Recognition of a SnoaL-like protein by an antibody Fv

A loop tyrosine, followed by a proline and an aspartate, marks the site on this bacterial SnoaL-like protein, beside a helix rich in alanine and lysine. All structures and outcomes here come from computational prediction, and none has been tested experimentally.

Target: MLTEHKAKEFAEHWIQAWNNHDIESIVSHYAGDVEYFSPFLTRLANNPHGTLRGKWALKEYLAKGLAAYPDLNFVLKNVLFGVRSIVIQYQSVNNLNASEVFEFDENGLVSRVQCHYDKW

Starting design: VH: EVQLVESGGGVVQPGGSLRLSCAASGFTGIPHYMSWIRQAPGKGLEWVSGIVVIADLTYYRDSVKGRFTISRDNSRKTLYLQMNSLRAEDTAVYYCARIDRGLENPTIEFYWGQGTTVTVSS VL: DIVMTQTPLSLPVTPGEPASISCRSNQDLPEIAGDNFVEWYLQKPGQSPRLLIYKASNRASGVPDRFSGSGAGTDFTLRISRVEAEDVGVYYCMQRSVTSSTFGQGTKVDIK

Structure prediction before any mutation:
Amino acid sequence: MLTEHKAKEFAEHWIQAWNNHDIESIVSHYAGDVEYFSPFLTRLANNPHGTLRGKWALKEYLAKGLAAYPDLNFVLKNVLFGVRSIVIQYQSVNNLNASEVFEFDENGLVSRVQCHYDKW
Amino acid sequence: EVQLVESGGGVVQPGGSLRLSCAASGFTGIPHYMSWIRQAPGKGLEWVSGIVVIADLTYYRDSVKGRFTISRDNSRKTLYLQMNSLRAEDTAVYYCARIDRGLENPTIEFYWGQGTTVTVSS
Amino acid sequence: DIVMTQTPLSLPVTPGEPASISCRSNQDLPEIAGDNFVEWYLQKPGQSPRLLIYKASNRASGVPDRFSGSGAGTDFTLRISRVEAEDVGVYYCMQRSVTSSTFGQGTKVDIK
């Protein structure tokens, strides 16, 4: 059961994991069969469809993102919650505004992510 | 005082092996990316290999792939380059380089060692 | 394969005057979140390279403000607004990717 309190705890832990460059903690949020959608997959992973599936593939992609930004520091802006889902709005690298829609499975792990950015 | 010190260079015949080491001391940041860059006598700089520390992802230039292995020993703060099947064209000064991130602050710092010389000749 | 081509290869300079070095890639370099991953280095005689510029336009710590970088896509420029005698050496551009890096061939800067 997703509450406003649990949604905020998830978002804060997710942001902290990124700011610590803790790749294992980051990927621990996701289901093994996660579906991941991002426009940046074409640039960091040579993936023209902008989609990937699976926690292992996701870990490799996210590690490349961390590698590119040693000075990464995400700033949480807002958390919106919906039916078995949340939106995390944050300031990303280089003042990029980001919104990610997280859908959860029955075990509380992220099964689907749709990433959005205000510039490329 | 922050230092990167390469060692393990020397003279070796073609087909031989050498292991280069890069020892780090005095660092306050967290290693983020480490690499080997080489410079043949009278020539420019050439990237050889790199390691993404957080995930131990290793990458190589095509001409050394399968012959060279980059690795690190986190407990000893040492970067290695195992060079096998050496060729005359591998003759160069080999530099260790690294990018650090801040422990608490989102900072980035770049460091280079002074180099160690590898000579491959009959 | 990405190739970085520097011009000029030799650059005689007069102290006090501006200088610039061009670096061109044979294909568009990926831009991520508005950043271009190009670095500029100076190697003085007998020394290890020193980073001047990273992400195309950011000065590294301790680098004088007379050095600046710019560019996007395939064309990148290092500019020295007022050359000093200590600026002699070989300048290299480099594209950085997670999986590889490629240096330009170098530009030798000497006093006229």
């Amino acid at each position: 059961m997703l509450t406003e309190h649990k949604a905020k705890e998830f978002a804060e832990h997710w942001i902290q994991a990124w700011n610590n460059h803790d790749i294992e903690s980051i990927v621990s949020h996701y289901a093994g069969d996660v579906e991941y959608f991002s426009p940046f997959l074409t640039r960091l992973a040579n993936n023209p469809h902008g989609t990937l599936r699976g926690k292992w593939a996701l870990k490799e992609y996210l590690a490349k993102g961390l590698a590119a930004y040693p000075d990464l520091n995400f700033v949480l802006k807002n958390v919106l919650f919906g039916v078995r889902s949340i939106v995390i709005q944050y300031q990303s690298v280089n003042n990029l505004n980001a919104s990610e829609v997280f859908e959860f499975d029955e075990n509380g792990l992220v099964s689907r992510v749709q990433c959005h950015y205000d510039k490329w | 005082e922050v230092q990167l010190v390469e060692s393990g260079g020397g003279v070796v015949q073609p087909g031989g092996s050498l292991r280069l080491s890069c020892a780090a001391s005095g660092f306050t940041g967290i290693p983020h990316y480490m690499s080997w860059i080489r410079q043949a006598p009278g020539k420019g700089l050439e990237w050889v290999s790199g390691i993404v520390v957080i995930a131990d992802l290793t990458y190589y230039r095509d001409s050394v792939k399968g012959r060279f292995t980059i690795s690190r020993d986190n407990s000893r703060k040492t970067l290695y380059l195992q060079m096998n099947s050496l060729r005359a064209e591998d003759t160069a000064v080999y530099y260790c380089a690294r990018i650090d991130r801040g422990l608490e602050n989102p900072t980035i710092e770049f460091y280079w060692g002074q180099g160690t010389t590898v000579t491959v000749s009959s | 394969d990405i190739v970085m081509t520097q011009t000029p290869l030799s650059l005689p300079v007069t102290p006090g005057e501006p200088a610039s070095i061009s670096c061109r890639s044979n294909q568009d370099l990926p831009e991520i979140a508005g950043d271009n991953f190009v670095e500029w280095y100076l190697q003085k005689p007998g020394q290890s390279p020193r980073l001047l510029i990273y992400k195309a336009s950011n000065r590294a710590s301790g680098v004088p403000d007379r050095f600046s970088g710019s560019g996007a896509g395939t064309d990148f420029t290092l500019r020295i607004s007022r050359v000093e005698a200590e600026d002699v050496g070989v300048y290299y551009c480099m594209q950085r990717s997670v999986t590889s890096s490629t240096f330009g061939q170098g530009t030798k800067v000497d006093i006229k």

Numbering is sequential along each chain. Binder residues carry VH or VL, and unprefixed residues belong to the target. Each round is compared with the working design, the best so far.

Round 1. VH R101Q + VH I108R + VL D35Y replaces two CDR-H3 residues that rest on P70, the arginine also touching H21, and a CDR-L1 aspartate hydrogen-bonded to Y69 and N94. What this variant does to predicted binding is reduce it sharply. No reliable pose emerges, so no single mutation can be blamed.

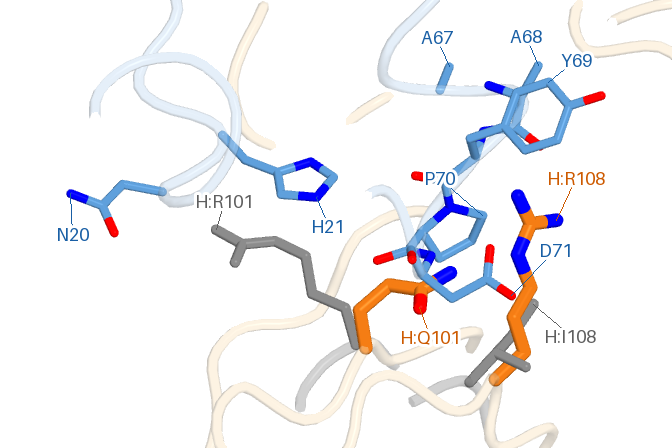
VH R101Q + VH I108R overlaid on the earlier pose near H21, P70 and D71, with old side chains gray, new ones orange and target residues blue. In every panel, a dashed line is a polar contact in that particular model; the text counts only contacts that most of the models share.

Round 2. VH H32Y + VL D35M changes that aspartate again, along with a CDR-H1 histidine that hydrogen-bonds to the backbone of L66 and A67. The predicted consequence is greatly weakened binding. The pose is again uncertain. Methionine cannot reproduce the aspartate's polar bonds and tyrosine may crowd the histidine's place, but the effects are not separated.

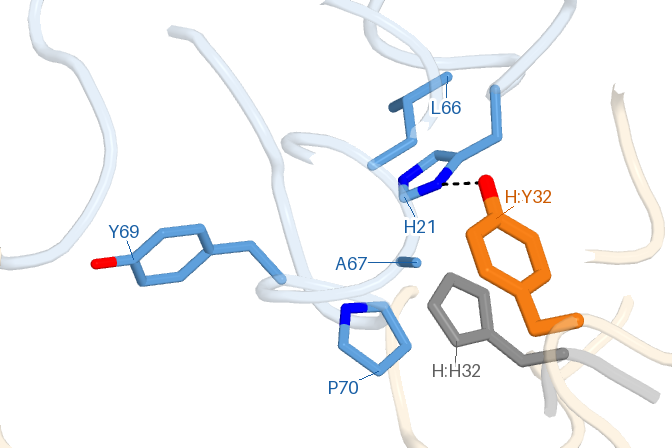
VH H32Y with H21, L66, A67 and P70.

Round 3. VH P106R + VL K55R alters a CDR-H3 proline lying against D71 and N73, and a CDR-L2 lysine that touches Y69 and forms a salt bridge with D71. Predicted affinity increases, and this becomes the working design. VH R106 hydrogen-bonds to N73, while VL R55 keeps the lysine's contacts and adds a hydrogen bond to the A68 backbone. Arginine's several donors plausibly let it serve two partners, though either mutation could supply the gain.

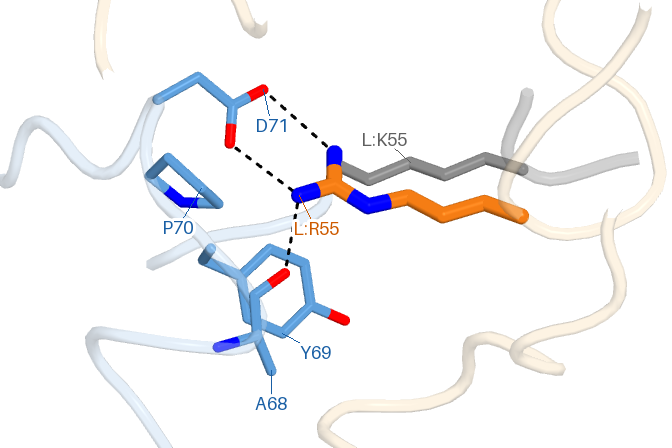
VL K55R with A68, Y69 and D71.

Round 4. VH D100L + VL F37Y + VL R55L replaces the new VL arginine, a CDR-H3 aspartate that grazes P70, and a CDR-L1 phenylalanine set against A68 and Y69. The variant reduces predicted binding severely. VH L100 stays marginal and VL Y37 adds a hydrogen bond to Y69, but VL D35 loses its own. VL L55 makes no lasting contact, and the missing salt bridge to D71 is a likely cost.

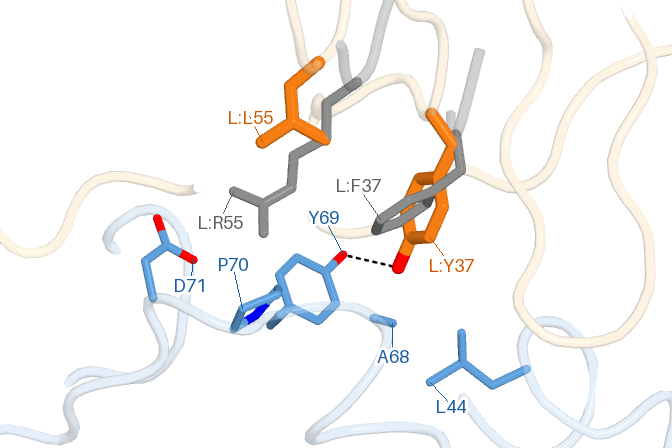
VL F37Y + VL R55L with A68, Y69 and D71.

Round 5. VH Y59W + VL D35G changes a CDR-H2 tyrosine that brushes K64 and the aspartate that bonds to Y69 and lies against N94. The modelled consequence is weakened binding. The tryptophan finds no steady partner. Glycine bonds to Y69 through its backbone but has no side chain to fit against Y69 and N94, which may explain part of the loss.

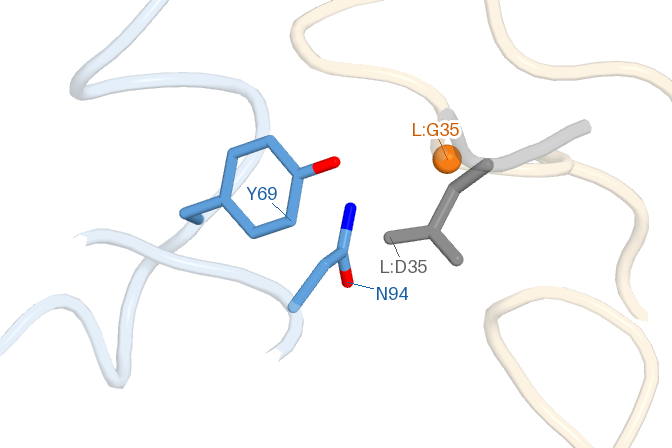
VL D35G with Y69 and N94.

Round 6. VL D35P + VL V98E removes the same aspartate and a CDR-L3 valine resting on K64. Expected affinity decreases steeply. Proline touches N94 but offers Y69 no hydrogen bond, and VL I32 and VL A33 stop packing against that ring, suggesting a disturbed CDR-L1. The glutamate only skims L44 and K64, forming no salt bridge.

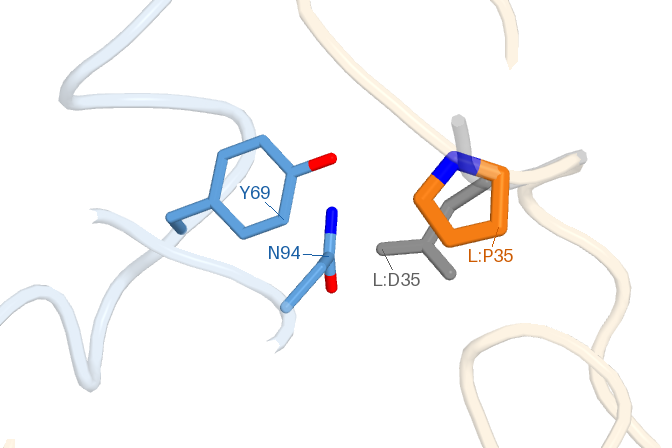
VL D35P with Y69 and N94.

Round 7. VH H32K + VH I108P + VL A33F replaces the histidine, now bonded to H21 and touching A67 and P70; the isoleucine over P70 and D71; and a CDR-L1 alanine against F40 and Y69, its backbone bonded to N94. The effect on predicted binding is to reduce it. The lysine loses A67, the proline retains both partners, and the phenylalanine additionally reaches V93, L96 and Y117. These contacts do not readily explain the decline.

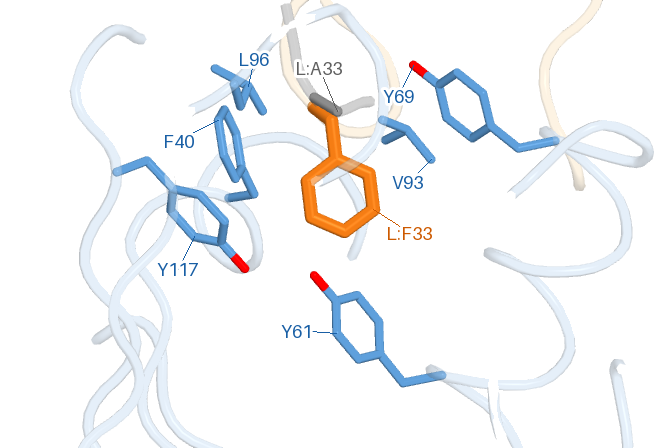
VL A33F with F40, Y69, V93, L96 and Y117.

Round 8. VH V52S alone changes a CDR-H2 valine seated on A63 and A67. The computed consequence is greatly weakened binding, with no dependable pose. The two alanines present a nonpolar patch of helix, which a small, polar serine probably cannot cover.

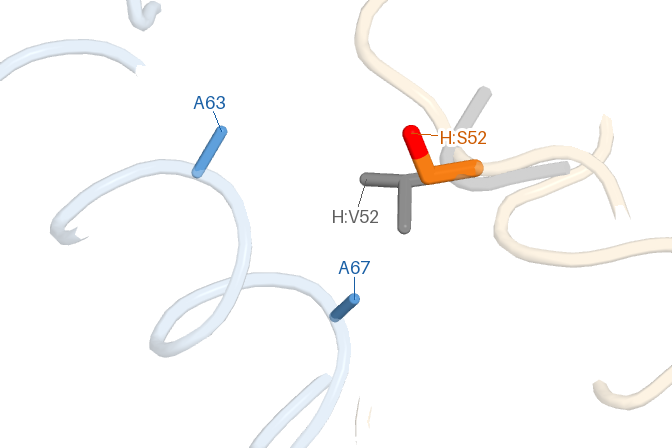
VH V52S overlaid on the earlier pose beside A63 and A67.

Round 9. VH L57T shortens a CDR-H2 leucine that leans on E60. Predicted affinity decreases. Threonine makes no persistent contact, apparently lacking the reach, and VH I108 leaves D71. New hydrogen bonds from VH R101 to N19, H21 and P70 do not compensate.

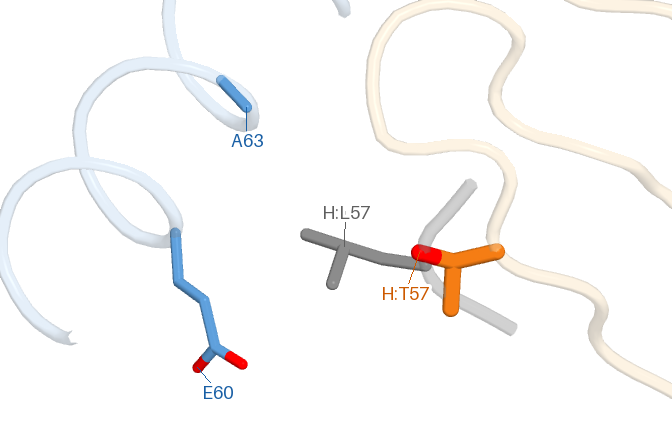
VH L57T with E60 and A63.

Round 10. VH I54V + VH I99F + VL G34D alters a CDR-H2 isoleucine on A63 and L66, a CDR-H3 isoleucine at the edge of P70, and a CDR-L1 glycine loosely near F40, R43 and N94. The variant reduces modelled binding. Valine trades L66 for I23, phenylalanine settles on P70, and aspartate pairs with K119. However, VL E31 loses its salt bridge to R43 and VL I32 its backbone bond to Y69, so CDR-L1 may pay for the new ion pair.

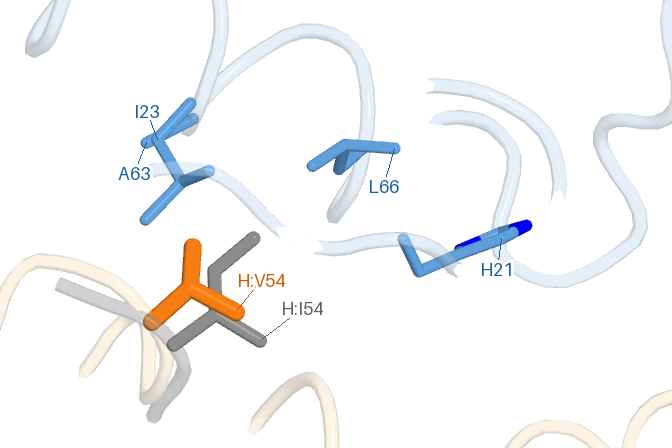
VH I54V with I23, A63 and L66.

Round 11. VL R55D reverses the charge of the arginine that engages A68, Y69 and D71. The predicted consequence is severely weakened binding, and no credible pose remains. A carboxylate facing D71 presumably turns attraction into repulsion, consistent with the poor showing of the variant carrying leucine here.

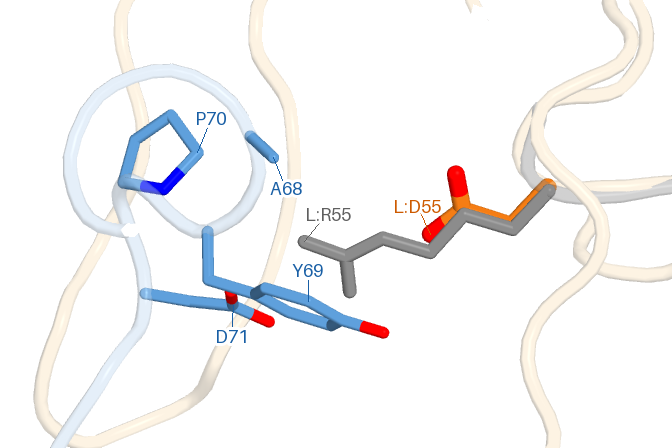
VL R55D overlaid on the earlier pose beside A68, Y69 and D71.

Round 12. VL A33Y + VL F37Y + VL T99D changes the alanine against F40 and Y69, the phenylalanine on A68 and Y69, and a CDR-L3 threonine just within reach of K64. Computed affinity decreases greatly. VL Y33 extends to V93, L96 and Y117, and VL Y37 bonds to the A68 backbone, while VL D99 has no stable partner and VL I32 no longer packs on Y69. As in round 7, added aromatic contact accompanies a loss whose source is unclear.

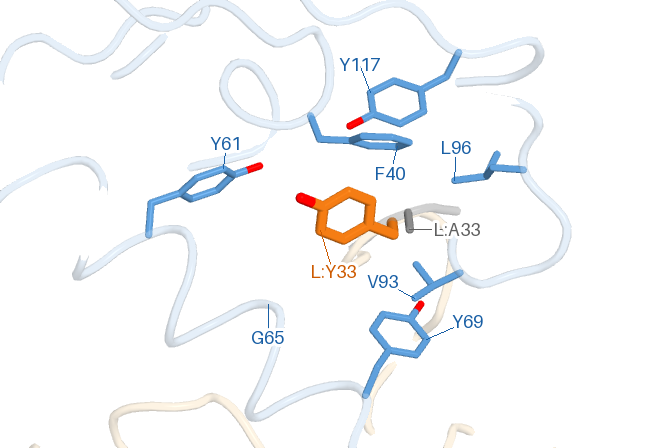
VL A33Y with F40, Y69, V93, L96 and Y117.

Round 13. VL P30L replaces a CDR-L1 proline that scarcely meets R43. What it does to predicted binding is improve it, and it joins the working design. Leucine lies against R43 and L44, while VL E31 exchanges its salt bridge with R43 for a backbone hydrogen bond. A longer nonpolar side chain probably covers this helix better, and removing proline may also relax the loop.

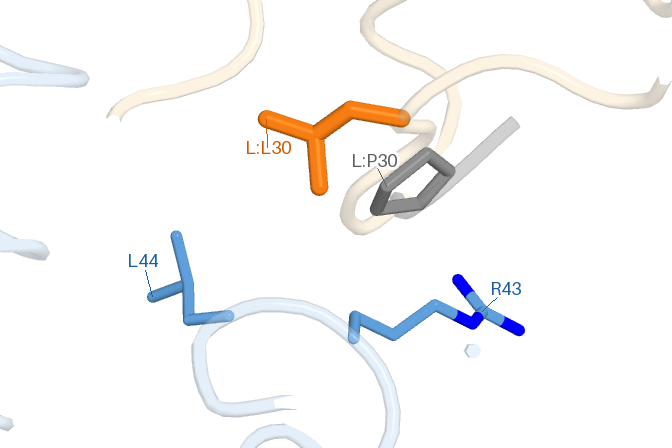
VL P30L with R43 and L44.

Round 14. VH V52I + VH I54G + VH T107G changes the valine on A63 and A67, the isoleucine now on I23, A63 and L66, and a CDR-H3 threonine grazing D71. The expected consequence is strengthened binding, and all three are kept. VH I52 extends to K64, both glycines make only faint contact, and VH A55 comes to rest on E60. More nonpolar bulk at VH 52 fits the lesson of round 8, and the glycine at VH 54 may let the loop settle closer, but neither is isolated.

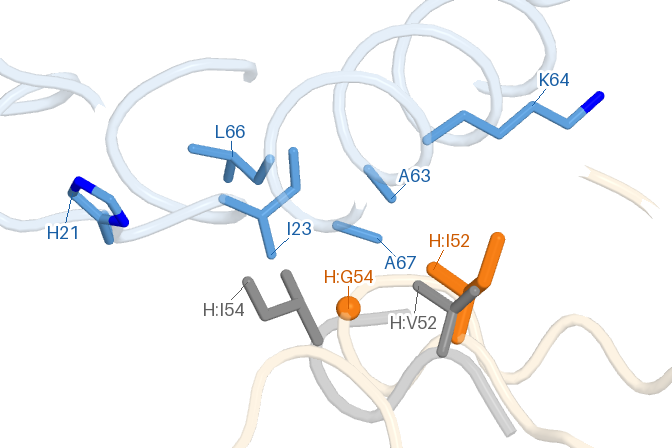
VH V52I + VH I54G with I23, A63, K64, L66 and A67.

The best design overall carries VH V52I + VH I54G + VH P106R + VH T107G + VL P30L + VL K55R. It is predicted to bind far better than the start, with a confidently modelled interface.

Final design: VH: EVQLVESGGGVVQPGGSLRLSCAASGFTGIPHYMSWIRQAPGKGLEWVSGIIVGADLTYYRDSVKGRFTISRDNSRKTLYLQMNSLRAEDTAVYYCARIDRGLENRGIEFYWGQGTTVTVSS VL: DIVMTQTPLSLPVTPGEPASISCRSNQDLLEIAGDNFVEWYLQKPGQSPRLLIYRASNRASGVPDRFSGSGAGTDFTLRISRVEAEDVGVYYCMQRSVTSSTFGQGTKVDIK

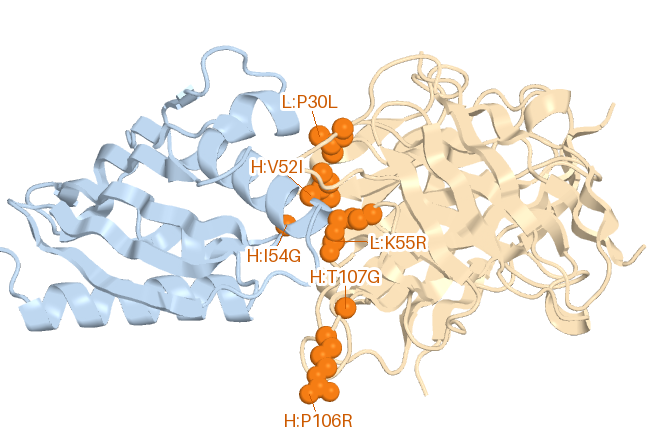
The final complex, target pale blue and binder pale orange, with side chains that differ from the start as orange spheres.

The predictions favor a binder that surrounds the Y69 to D71 loop and covers the neighboring helices with aliphatic side chains. The clearest preferences, each tested singly, are a positive charge at VL 55 facing D71, a branched nonpolar residue at VH 52 over A63 and A67, leucine at VH 57 against E60, and leucine at VL 30 against R43. Evidence from combined mutations supports keeping VL D35 and VL F37 around Y69, a small residue at VL 33, and VH H32, VH R101 and VH I108 around P70. The predictions argue against an acid opposite D71, short polar residues at VH 52 or VH 57, and trusting extra contacts alone to improve a design.